# Reading an interface around K62: a three-helix minibinder on dihydroorotate dehydrogenase

K62 was the residue to notice first on this target. It is a positively charged lysine on a helix that also offers greasy L59, I63 and Y66, so a binder had to answer both charge and oil. The other side of the site brought two more positive residues, R32 and R38, near hydrophobic L29 and I41.

The target was a dihydroorotate dehydrogenase from Planctomycetota, possibly one domain of it. Every structure and every outcome here was computed by a model, not measured, so whether any design truly binds is unknown.

Target sequence: MSVLIVGGDHLGSIPKELDKIGVNDIKHLAGRSNQKMRNSIPESMDFIIVLCDYVNHNLSHKIKEYASLKEIPVVYAKRSWSSIYQKIKDNQCQLKKKGLLFPLN

The binder was an 86-residue minibinder. Its helix 1 ran along the target's K62–K70 helix, while helix 2 supplied most of the contacts and helix 3 added N80, hydrogen-bonded to R38.

Starting binder sequence: EEEEEEEESELVRKFTKLARKHYKELEEFIKEAAKKGLIGTDEFKDEVYFEIFILELIARSKKLSAYTKKEIARVLKLANEALARA

A model of the two together, with the target as the first chain:
Amino acid sequence: MSVLIVGGDHLGSIPKELDKIGVNDIKHLAGRSNQKMRNSIPESMDFIIVLCDYVNHNLSHKIKEYASLKEIPVVYAKRSWSSIYQKIKDNQCQLKKKGLLFPLN
Amino acid sequence: EEEEEEEESELVRKFTKLARKHYKELEEFIKEAAKKGLIGTDEFKDEVYFEIFILELIARSKKLSAYTKKEIARVLKLANEALARA
């Protein structure tokens, strides 16, 4: 399962925790000057996490428009594992409808 | 079959509209920032970097015409040049 994470300057333990729930292909677009990501932009992703603390509202809206056209689910969270986990749980029905199953306790 | 073809044509049209909205807004943003002397600010750089990423995502879509992809590439070049001069 693959995810694009947008925002934040460092993910800390988030990639390790995502791997534990079956998300093992992680691309991260940091909020500032991560130009290396431009050479590895994924053509497809299963869902997007937007770290709303690091992404302005205009950019969040544009990501939502893109994701809607591609029918990719978007999860909005703070930059913490607890927030991301909670938002995945809160959106579990929508994610399941897109074929995304998470081994959650 | 005709419904499926019409839906794909509509999806192409929606992607084209999104792409045009995006590259026109980015080009205008850069022009206005240049007039106001804002090209070197952190806010400008953050906004342009994210806009470049989104345009590159859209440009990888197989749903876009060669003309639209060429316009995206032109504006991406302008944006990268503006960042390099910051």

Each candidate carried one or more changes to the parent, the best design so far. It became the new parent only if the modelled interaction got stronger.

## D46A and I54Y

Both changes fell on helix 2. D46 paired its negative charge with the target's R32, while I54 only grazed L59, K62 and I63. Alanine removed the charge; tyrosine added a bulky, partly polar ring.

The modelled interaction got much weaker, and the parent stayed. No reliable placement emerged, so there were no new contacts to read. Losing the charge opposite R32 probably hurt, though I54Y could have contributed.

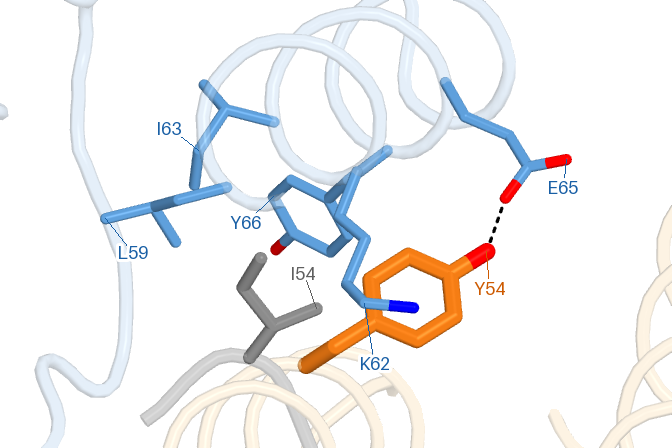
Close-up of I54Y, with the old side chain in gray, the new one in orange and target residues including L59, K62 and I63 in blue. The close-ups each come from a single predicted structure, whose polar contacts are dashed; the text counts only contacts that most of the models share.

## Y49G, F50V and E56F

On helix 2, Y49 lay against the target's L29, N34 and R38; F50 against L29, G31 and L59; and E56 against R38 and I41. The changes stripped one side chain, shrank another and replaced an acid with an aromatic ring.

The modelled interaction got weaker, so the parent was kept. The model gave no trustworthy pose. Less hydrophobic surface at position 50 may be part of the reason, but the three changes cannot be separated.

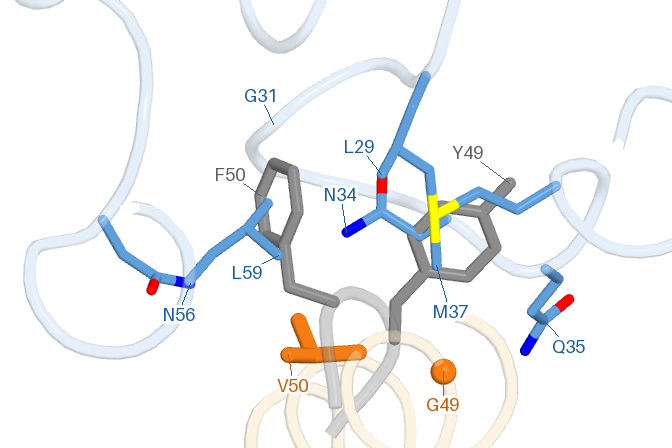
Close-up of Y49G and F50V, with target residues including L29, G31, N34 and L59.

## K14Q, F15Y, E47Q and F50W

Helix 1 contributed K14, resting on the target's L69, and F15, on L69 and K70. On helix 2, E47 hydrogen-bonded to N58 and F50 covered L29, G31 and L59.

This candidate's modelled interaction was weaker, and none of its changes carried forward. Yet Q14 and Y15 kept their partners, W50 added V6, and Q47 merely exchanged N58 for N56. The contacts do not explain the drop.

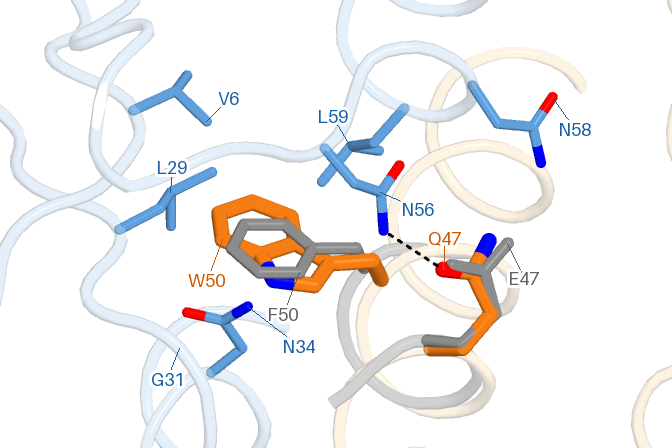
Close-up of E47Q and F50W, with target residues including V6, L29, N56, N58 and L59.

## K14W and I54A

K14, on helix 1, again began against the target's L69, and I54, on helix 2, lightly touched L59, K62 and I63. One change brought in a large aromatic; the other cut a greasy side chain short.

The modelled interaction became much weaker, leaving the parent in place. The binder's position could not be predicted with confidence. Lost hydrophobic surface at 54 is a plausible cause, but K14W was not tested apart from it.

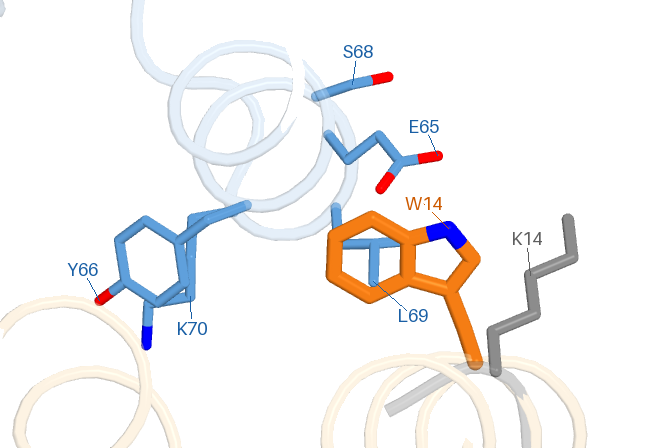
Close-up of K14W, the variant laid onto the earlier design's pose, with target residues including E65, Y66, L69 and K70.

## L18A and E56D

L18 sat on helix 1 against the target's E65, Y66 and L69. E56, on helix 2, met R38 and I41. Alanine shortened the first side chain; aspartate kept the second one's charge on a shorter arm.

Much weaker was the verdict on the modelled interaction, and the parent survived. With no dependable pose, the contacts could not show which change mattered.

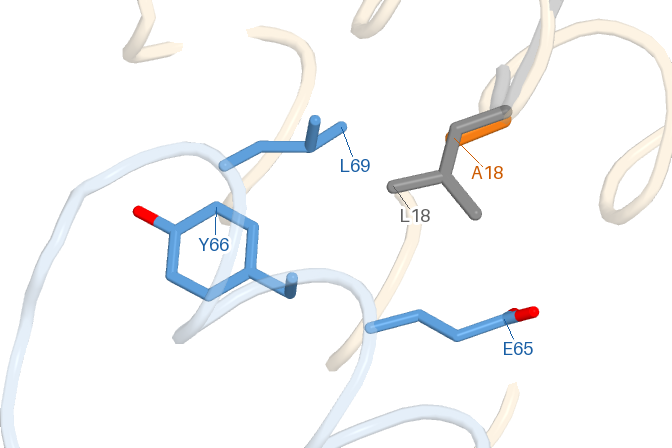
Close-up of L18A, the variant laid onto the earlier design's pose, with the target's E65, Y66 and L69.

## F50W, I52D, F53W and N80Q

Three changes were on helix 2, where F50 covered the target's L29, G31 and L59, I52 lay on R38, and F53 met L4, L29 and I41. The fourth, on helix 3, lengthened N80, which hydrogen-bonded to R38.

The modelled interaction got much weaker; the parent remained. The model lost its grip on the binding pose. Two enlarged aromatics and a new charge made this a heavy disturbance, but no single change can be blamed.

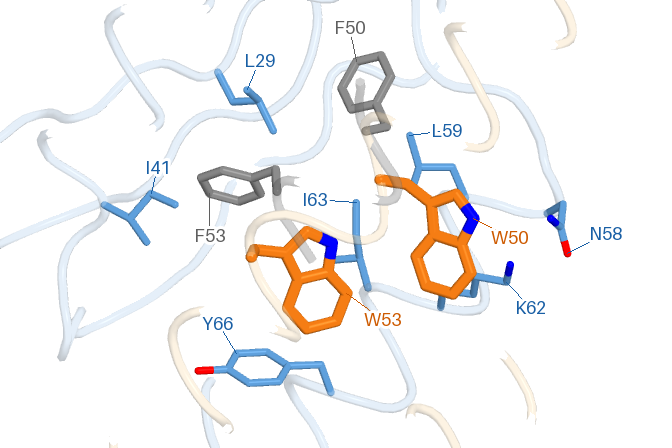
Close-up of F50W and F53W, the variant laid onto the earlier design's pose, with target residues including L29, I41, L59 and K62.

## H22F and R60K

H22, on helix 1, rested on the target's K62, and R60, on helix 2, rested on I41. Phenylalanine made the first position fully nonpolar; lysine kept the second one's positive charge.

The modelled interaction got stronger, and both changes passed into the new parent. F22 touched E65 as well as K62, while K60 reached E43 as well as I41. A likely reason is the added greasy surface at 22, with a positive charge retained near acidic E43. The two effects were not separated.

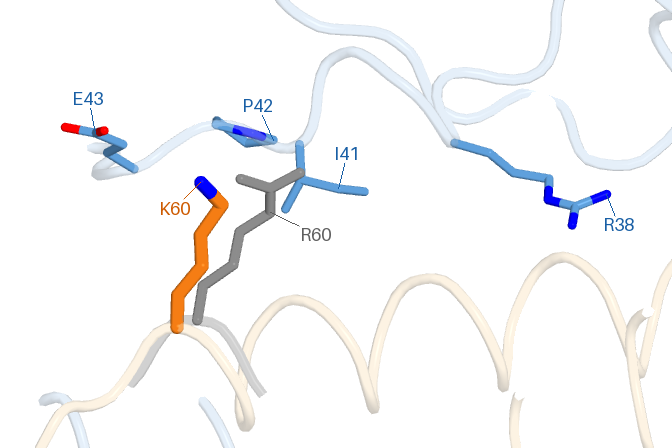
Close-up of R60K, with the target's R38, I41, P42 and E43.

## K21S, D46S, I52M and L57E

In the new parent, K21 on helix 1 paired with the target's E65. On helix 2, D46 lay on G31 and R32, I52 brushed R38, and L57 covered I41, P42 and Y66.

With these four changes, the modelled interaction got much weaker, and the parent held. No firm pose was found. Two charged side chains had been lost and a charge placed in L57's greasy setting, a plausible combined cause.

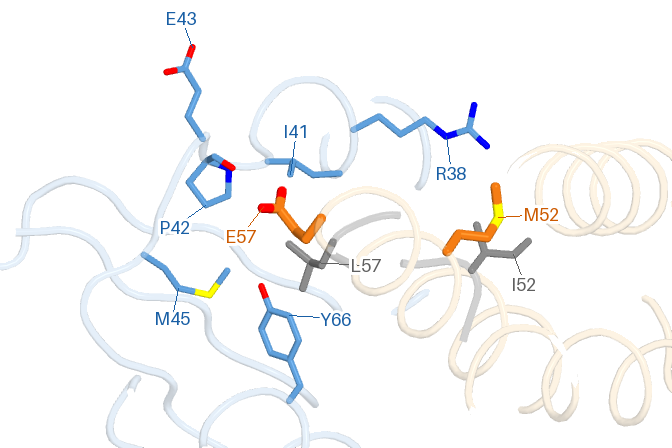
Close-up of I52M and L57E, with target residues including R38, I41, P42 and Y66.

## F22E, F50V, L57M and N80E

F22, on helix 1, touched the target's K62 and E65. On helix 2, F50 covered V6, L29, A30, G31 and L59, and L57 covered I41, P42 and Y66. N80, on helix 3, hydrogen-bonded to R38.

The modelled interaction again got much weaker, and the parent was unchanged. Its predicted placement was too uncertain to interpret. E22 put a negative charge near E65, which may have hurt, but three other changes shared the outcome.

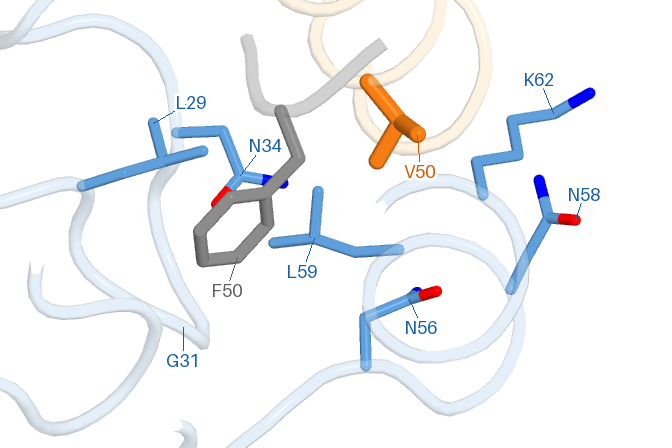
Close-up of F50V, with target residues including L29, G31, L59 and K62.

## L18A and Y49V

L18, on helix 1, met the target's E65 and L69; Y49, on helix 2, lay along K36. Both changes left smaller, nonpolar side chains.

The modelled interaction was essentially unchanged, so the parent was retained. A18 kept E65 but lost L69, V49 moved to Q35, and the binder's unchanged E56 gained a salt bridge with R38. That new charge pair may have offset the lost surface.

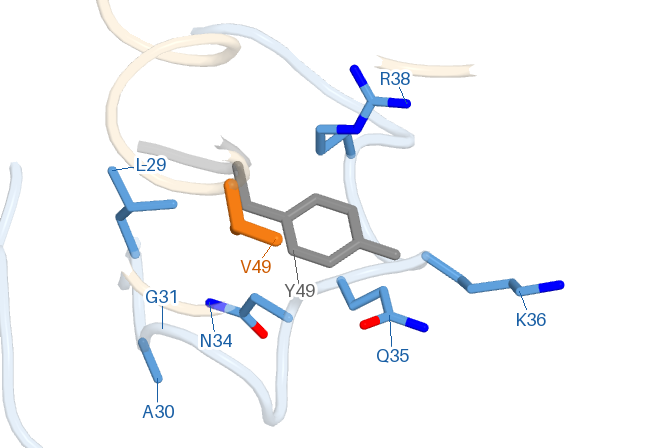
Close-up of Y49V, with target residues including G31, N34, Q35, K36 and R38.

## L18N, F22D and N80Y

L18 and F22, both on helix 1, met the target's E65, with L18 also on L69 and F22 on K62. N80, on helix 3, hydrogen-bonded to R38.

The modelled interaction got much weaker, and nothing was carried forward. The model offered no convincing pose. Polar N18 and charged D22 replaced two greasy side chains, a reasonable suspicion for the loss, though N80Y confounds it.

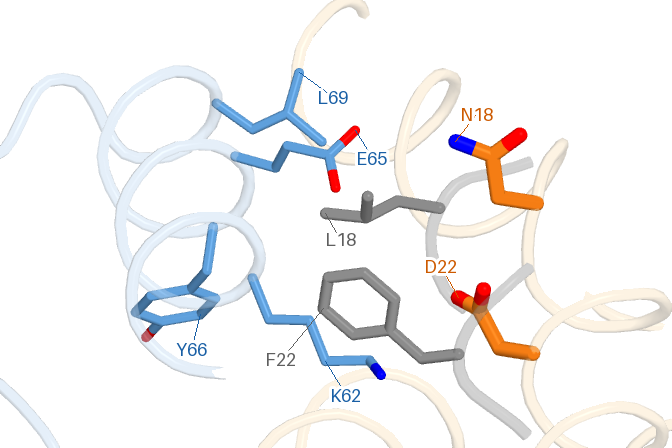
Close-up of L18N and F22D, the variant laid onto the earlier design's pose, with the target's K62, E65, Y66 and L69.

## E47A and Y49R

E47, on helix 2, hydrogen-bonded to the target's N56 and N58 and lay on L59. Nearby Y49 rested on K36.

The modelled interaction got weaker, and the parent stood. A47 made no lasting contact, R49 only grazed N34, and the unchanged F53 lost P42. Alanine could not replace E47's polar contacts, and R49 added positive charge to an already positive region; either could have contributed.

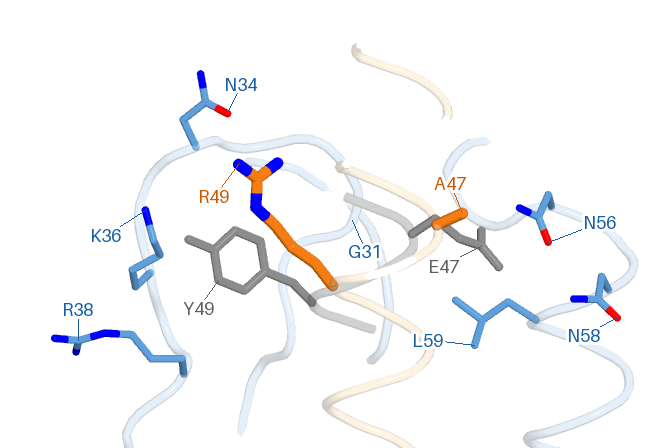
Close-up of E47A and Y49R, with target residues including N34, K36, N56, N58 and L59.

## F22L, E47Q, F50W and E51Q

F22, on helix 1, met the target's K62 and E65. On helix 2, E47 bonded to N56 and N58, F50 covered V6, L29, A30, G31 and L59, and E51 paired with K62 and bonded to N58.

The modelled interaction got weaker, and these changes were dropped. L22 kept only K62, Q47 just touched N56, W50 kept only L59, and Q51 lost its steady contacts, although Y49 gained Q35. Neutralizing E51 opposite K62 probably cost something, but the losses were shared.

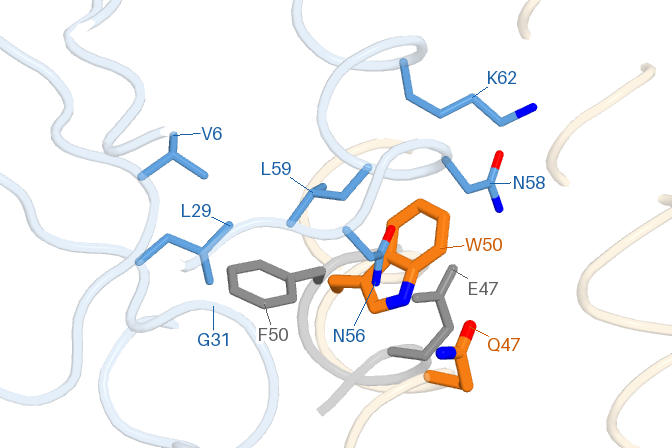
Close-up of E47Q and F50W, with target residues including L29, G31, N56, L59 and K62.

## E25Q, D46Q and L57R

E25, on helix 1, paired with the target's K62. On helix 2, D46 lay on G31 and R32, and L57 covered I41, P42 and Y66.

The modelled interaction got much weaker, so the parent persisted. The binder shifted in its predicted pose. Q25 still touched K62, Q46 found G31, L59 and the backbone of the target's Y54, and R57 kept only I41. A charged arginine in a largely greasy setting is one plausible cause, with two acids also neutralized.

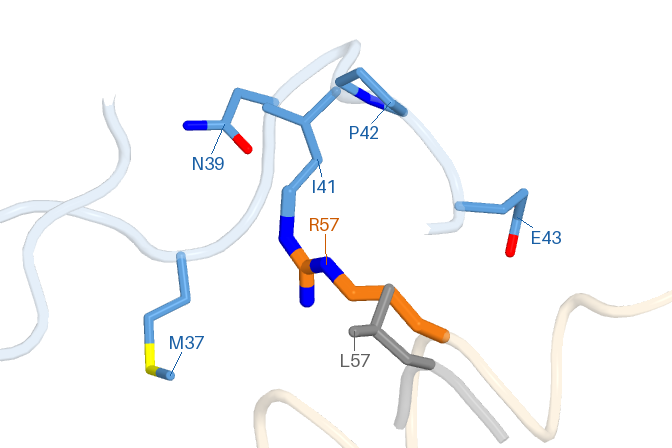
Close-up of L57R, the old binder laid onto the new pose, with target residues including M37, I41, P42 and E43.

## Y49Q, E51D, E56M and L57M

All four changes were on helix 2. Y49 lay on the target's K36, E51 paired with K62, E56 met I41, and L57 covered I41, P42 and Y66.

The modelled interaction got stronger, and all four joined the new parent. Q49 hydrogen-bonded to R38, D51 kept the K62 salt bridge, M56 touched R38 and I41, and M57 added L4. Elsewhere, D42 paired with R32 and E47 with K62, while E25 lost K62. More nonpolar contact from the methionines probably helped, but credit belongs to the set.

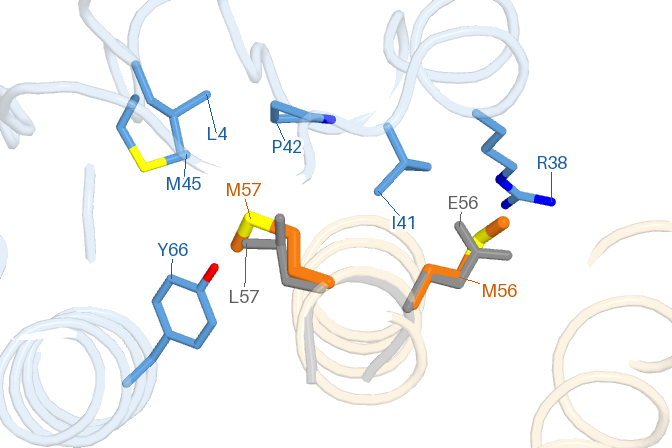
Close-up of E56M and L57M, with target residues including L4, R38, I41, P42 and Y66.

## F50I and M57I

On helix 2, F50 covered the target's L29, A30, G31 and L59, while M57 covered L4, I41, P42 and Y66. Both changes kept a greasy character but altered its shape.

The modelled interaction got much weaker, and the parent endured. I50 retained only G31 and L59, and I57 only Y66. Salt-bridge and hydrogen-bond contacts from D42, D46 and Q49 also disappeared. Isoleucine probably covered less of the surface at one or both sites.

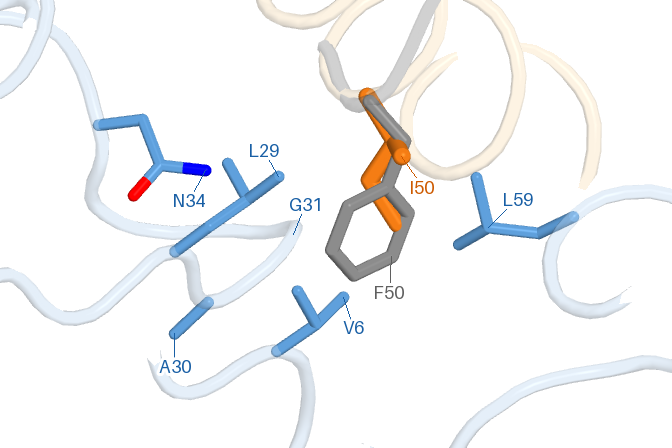
Close-up of F50I, with target residues including L29, A30, G31 and L59.

## K45I, L76V and N80D

K45, on helix 2, barely reached the target's R32. On helix 3, L76 had no steady contact and N80 hydrogen-bonded to R38.

The modelled interaction got stronger, and the three changes entered the parent. I45 now lay on R32, V76 grazed R38, and D80 formed a salt bridge with R38. Q49 also gained Q35, though F53 lost L4. Opposite charges at D80 and R38 offer a likely reason, without isolating that change's effect.

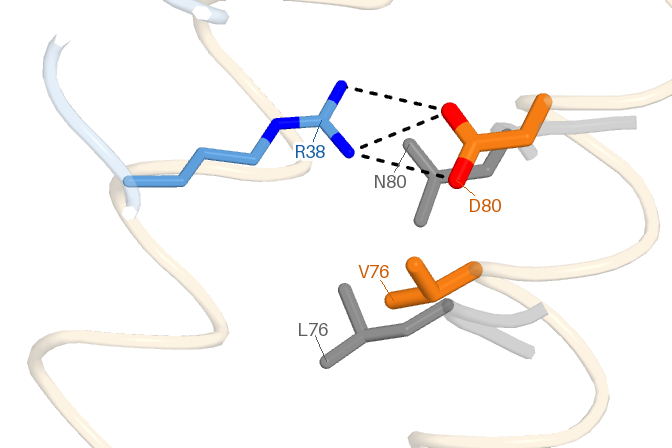
Close-up of L76V and N80D, with the target's R38.

## E8A, F15M, E43Y and S61D

E8 and F15 were on helix 1; only F15 made steady contact, with the target's L69 and K70. On helix 2, the binder's E43 touched nothing steadily, and S61 grazed the target's E43, Y66 and K70.

The modelled interaction got weaker, and the parent was preserved. D61 gained a salt bridge with K70, and M15 kept its partners, but K60 lost its bond to I41's backbone and Q49 lost Q35. Those losses may have outweighed the new charge pair.

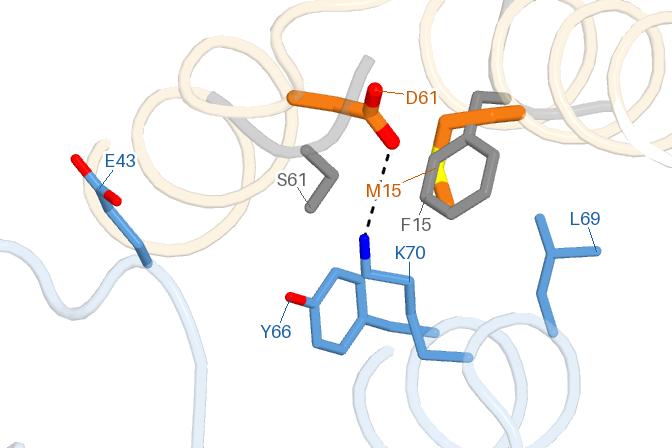
Close-up of F15M and S61D, with the target's E43, Y66, L69 and K70.

## E47L and F53L

On helix 2, E47 paired with the target's K62 and bonded to N58, while F53 covered L29, M37, I41 and P42.

The modelled interaction got much weaker, and the parent remained. No pose could be trusted. Removing E47's charge opposite K62 was probably costly, but the smaller side chain at 53 may also have mattered.

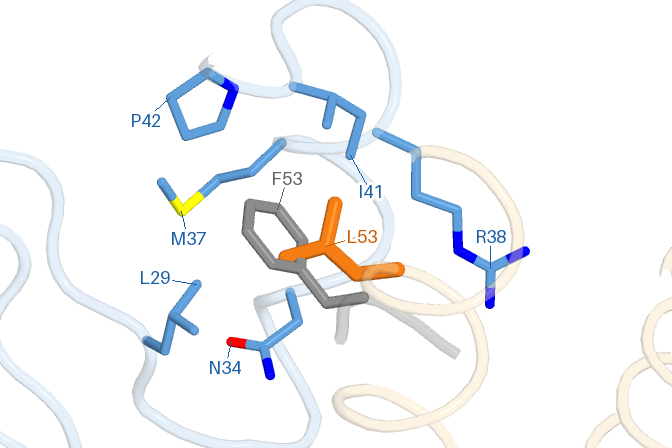
Close-up of F53L, the variant laid onto the earlier design's pose, with target residues including L29, M37, I41 and P42.

## The final design

The overall best was the parent carrying H22F, R60K, Y49Q, E51D, E56M, L57M, K45I, L76V and N80D. Its modelled interaction was much stronger than the starting design's, with a confidently predicted interface.

Final binder sequence: EEEEEEEESELVRKFTKLARKFYKELEEFIKEAAKKGLIGTDEFIDEVQFDIFILMMIAKSKKLSAYTKKEIARVVKLADEALARA

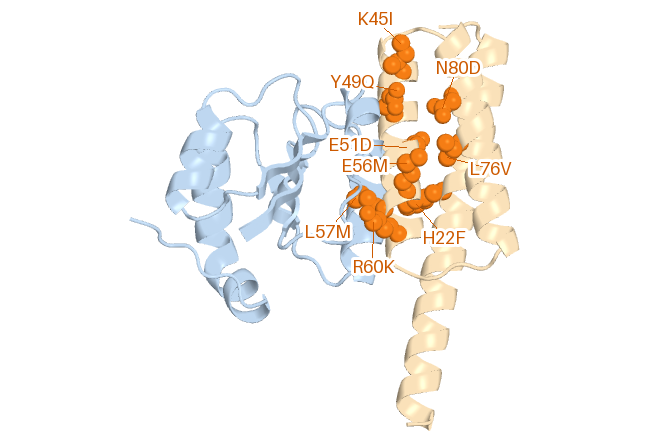
The whole final complex, with the target in pale blue, the binder in pale orange and side chains that differ from the start as orange spheres.

## What this target wants from a binder

The predictions favored helix 2 as the core of the interface. F50 belonged over the target's L29, A30, G31 and L59: valine, isoleucine and tryptophan all appeared in weaker candidates, though never alone. F53 likewise kept its place near L29, M37, I41 and P42. Methionine served at 56 and 57 in the final design, while charged side chains at 57 appeared only in losing sets.

Around that greasy core, the predictions favored acids facing the target's positive residues: D46 and D42 toward R32, E47 and D51 toward K62, and D80 toward R38. Position matters as much as charge: F22 suited K62 and E65, whereas acids there appeared only in much weaker candidates. N80E also failed, but in crowded company, so a preference for aspartate over glutamate is unproven. Q49 offered useful polar contacts with Q35 and R38.

Some positions were more forgiving. L18A was part of one much weaker candidate and one unchanged candidate, and E25's salt bridge proved dispensable in the final prediction. The modelled advice is to preserve broad nonpolar cover, match the basic residues with well-placed acids, and avoid stripping either away. Because most changes traveled together, single-residue tests would be needed to turn these leanings into firm rules.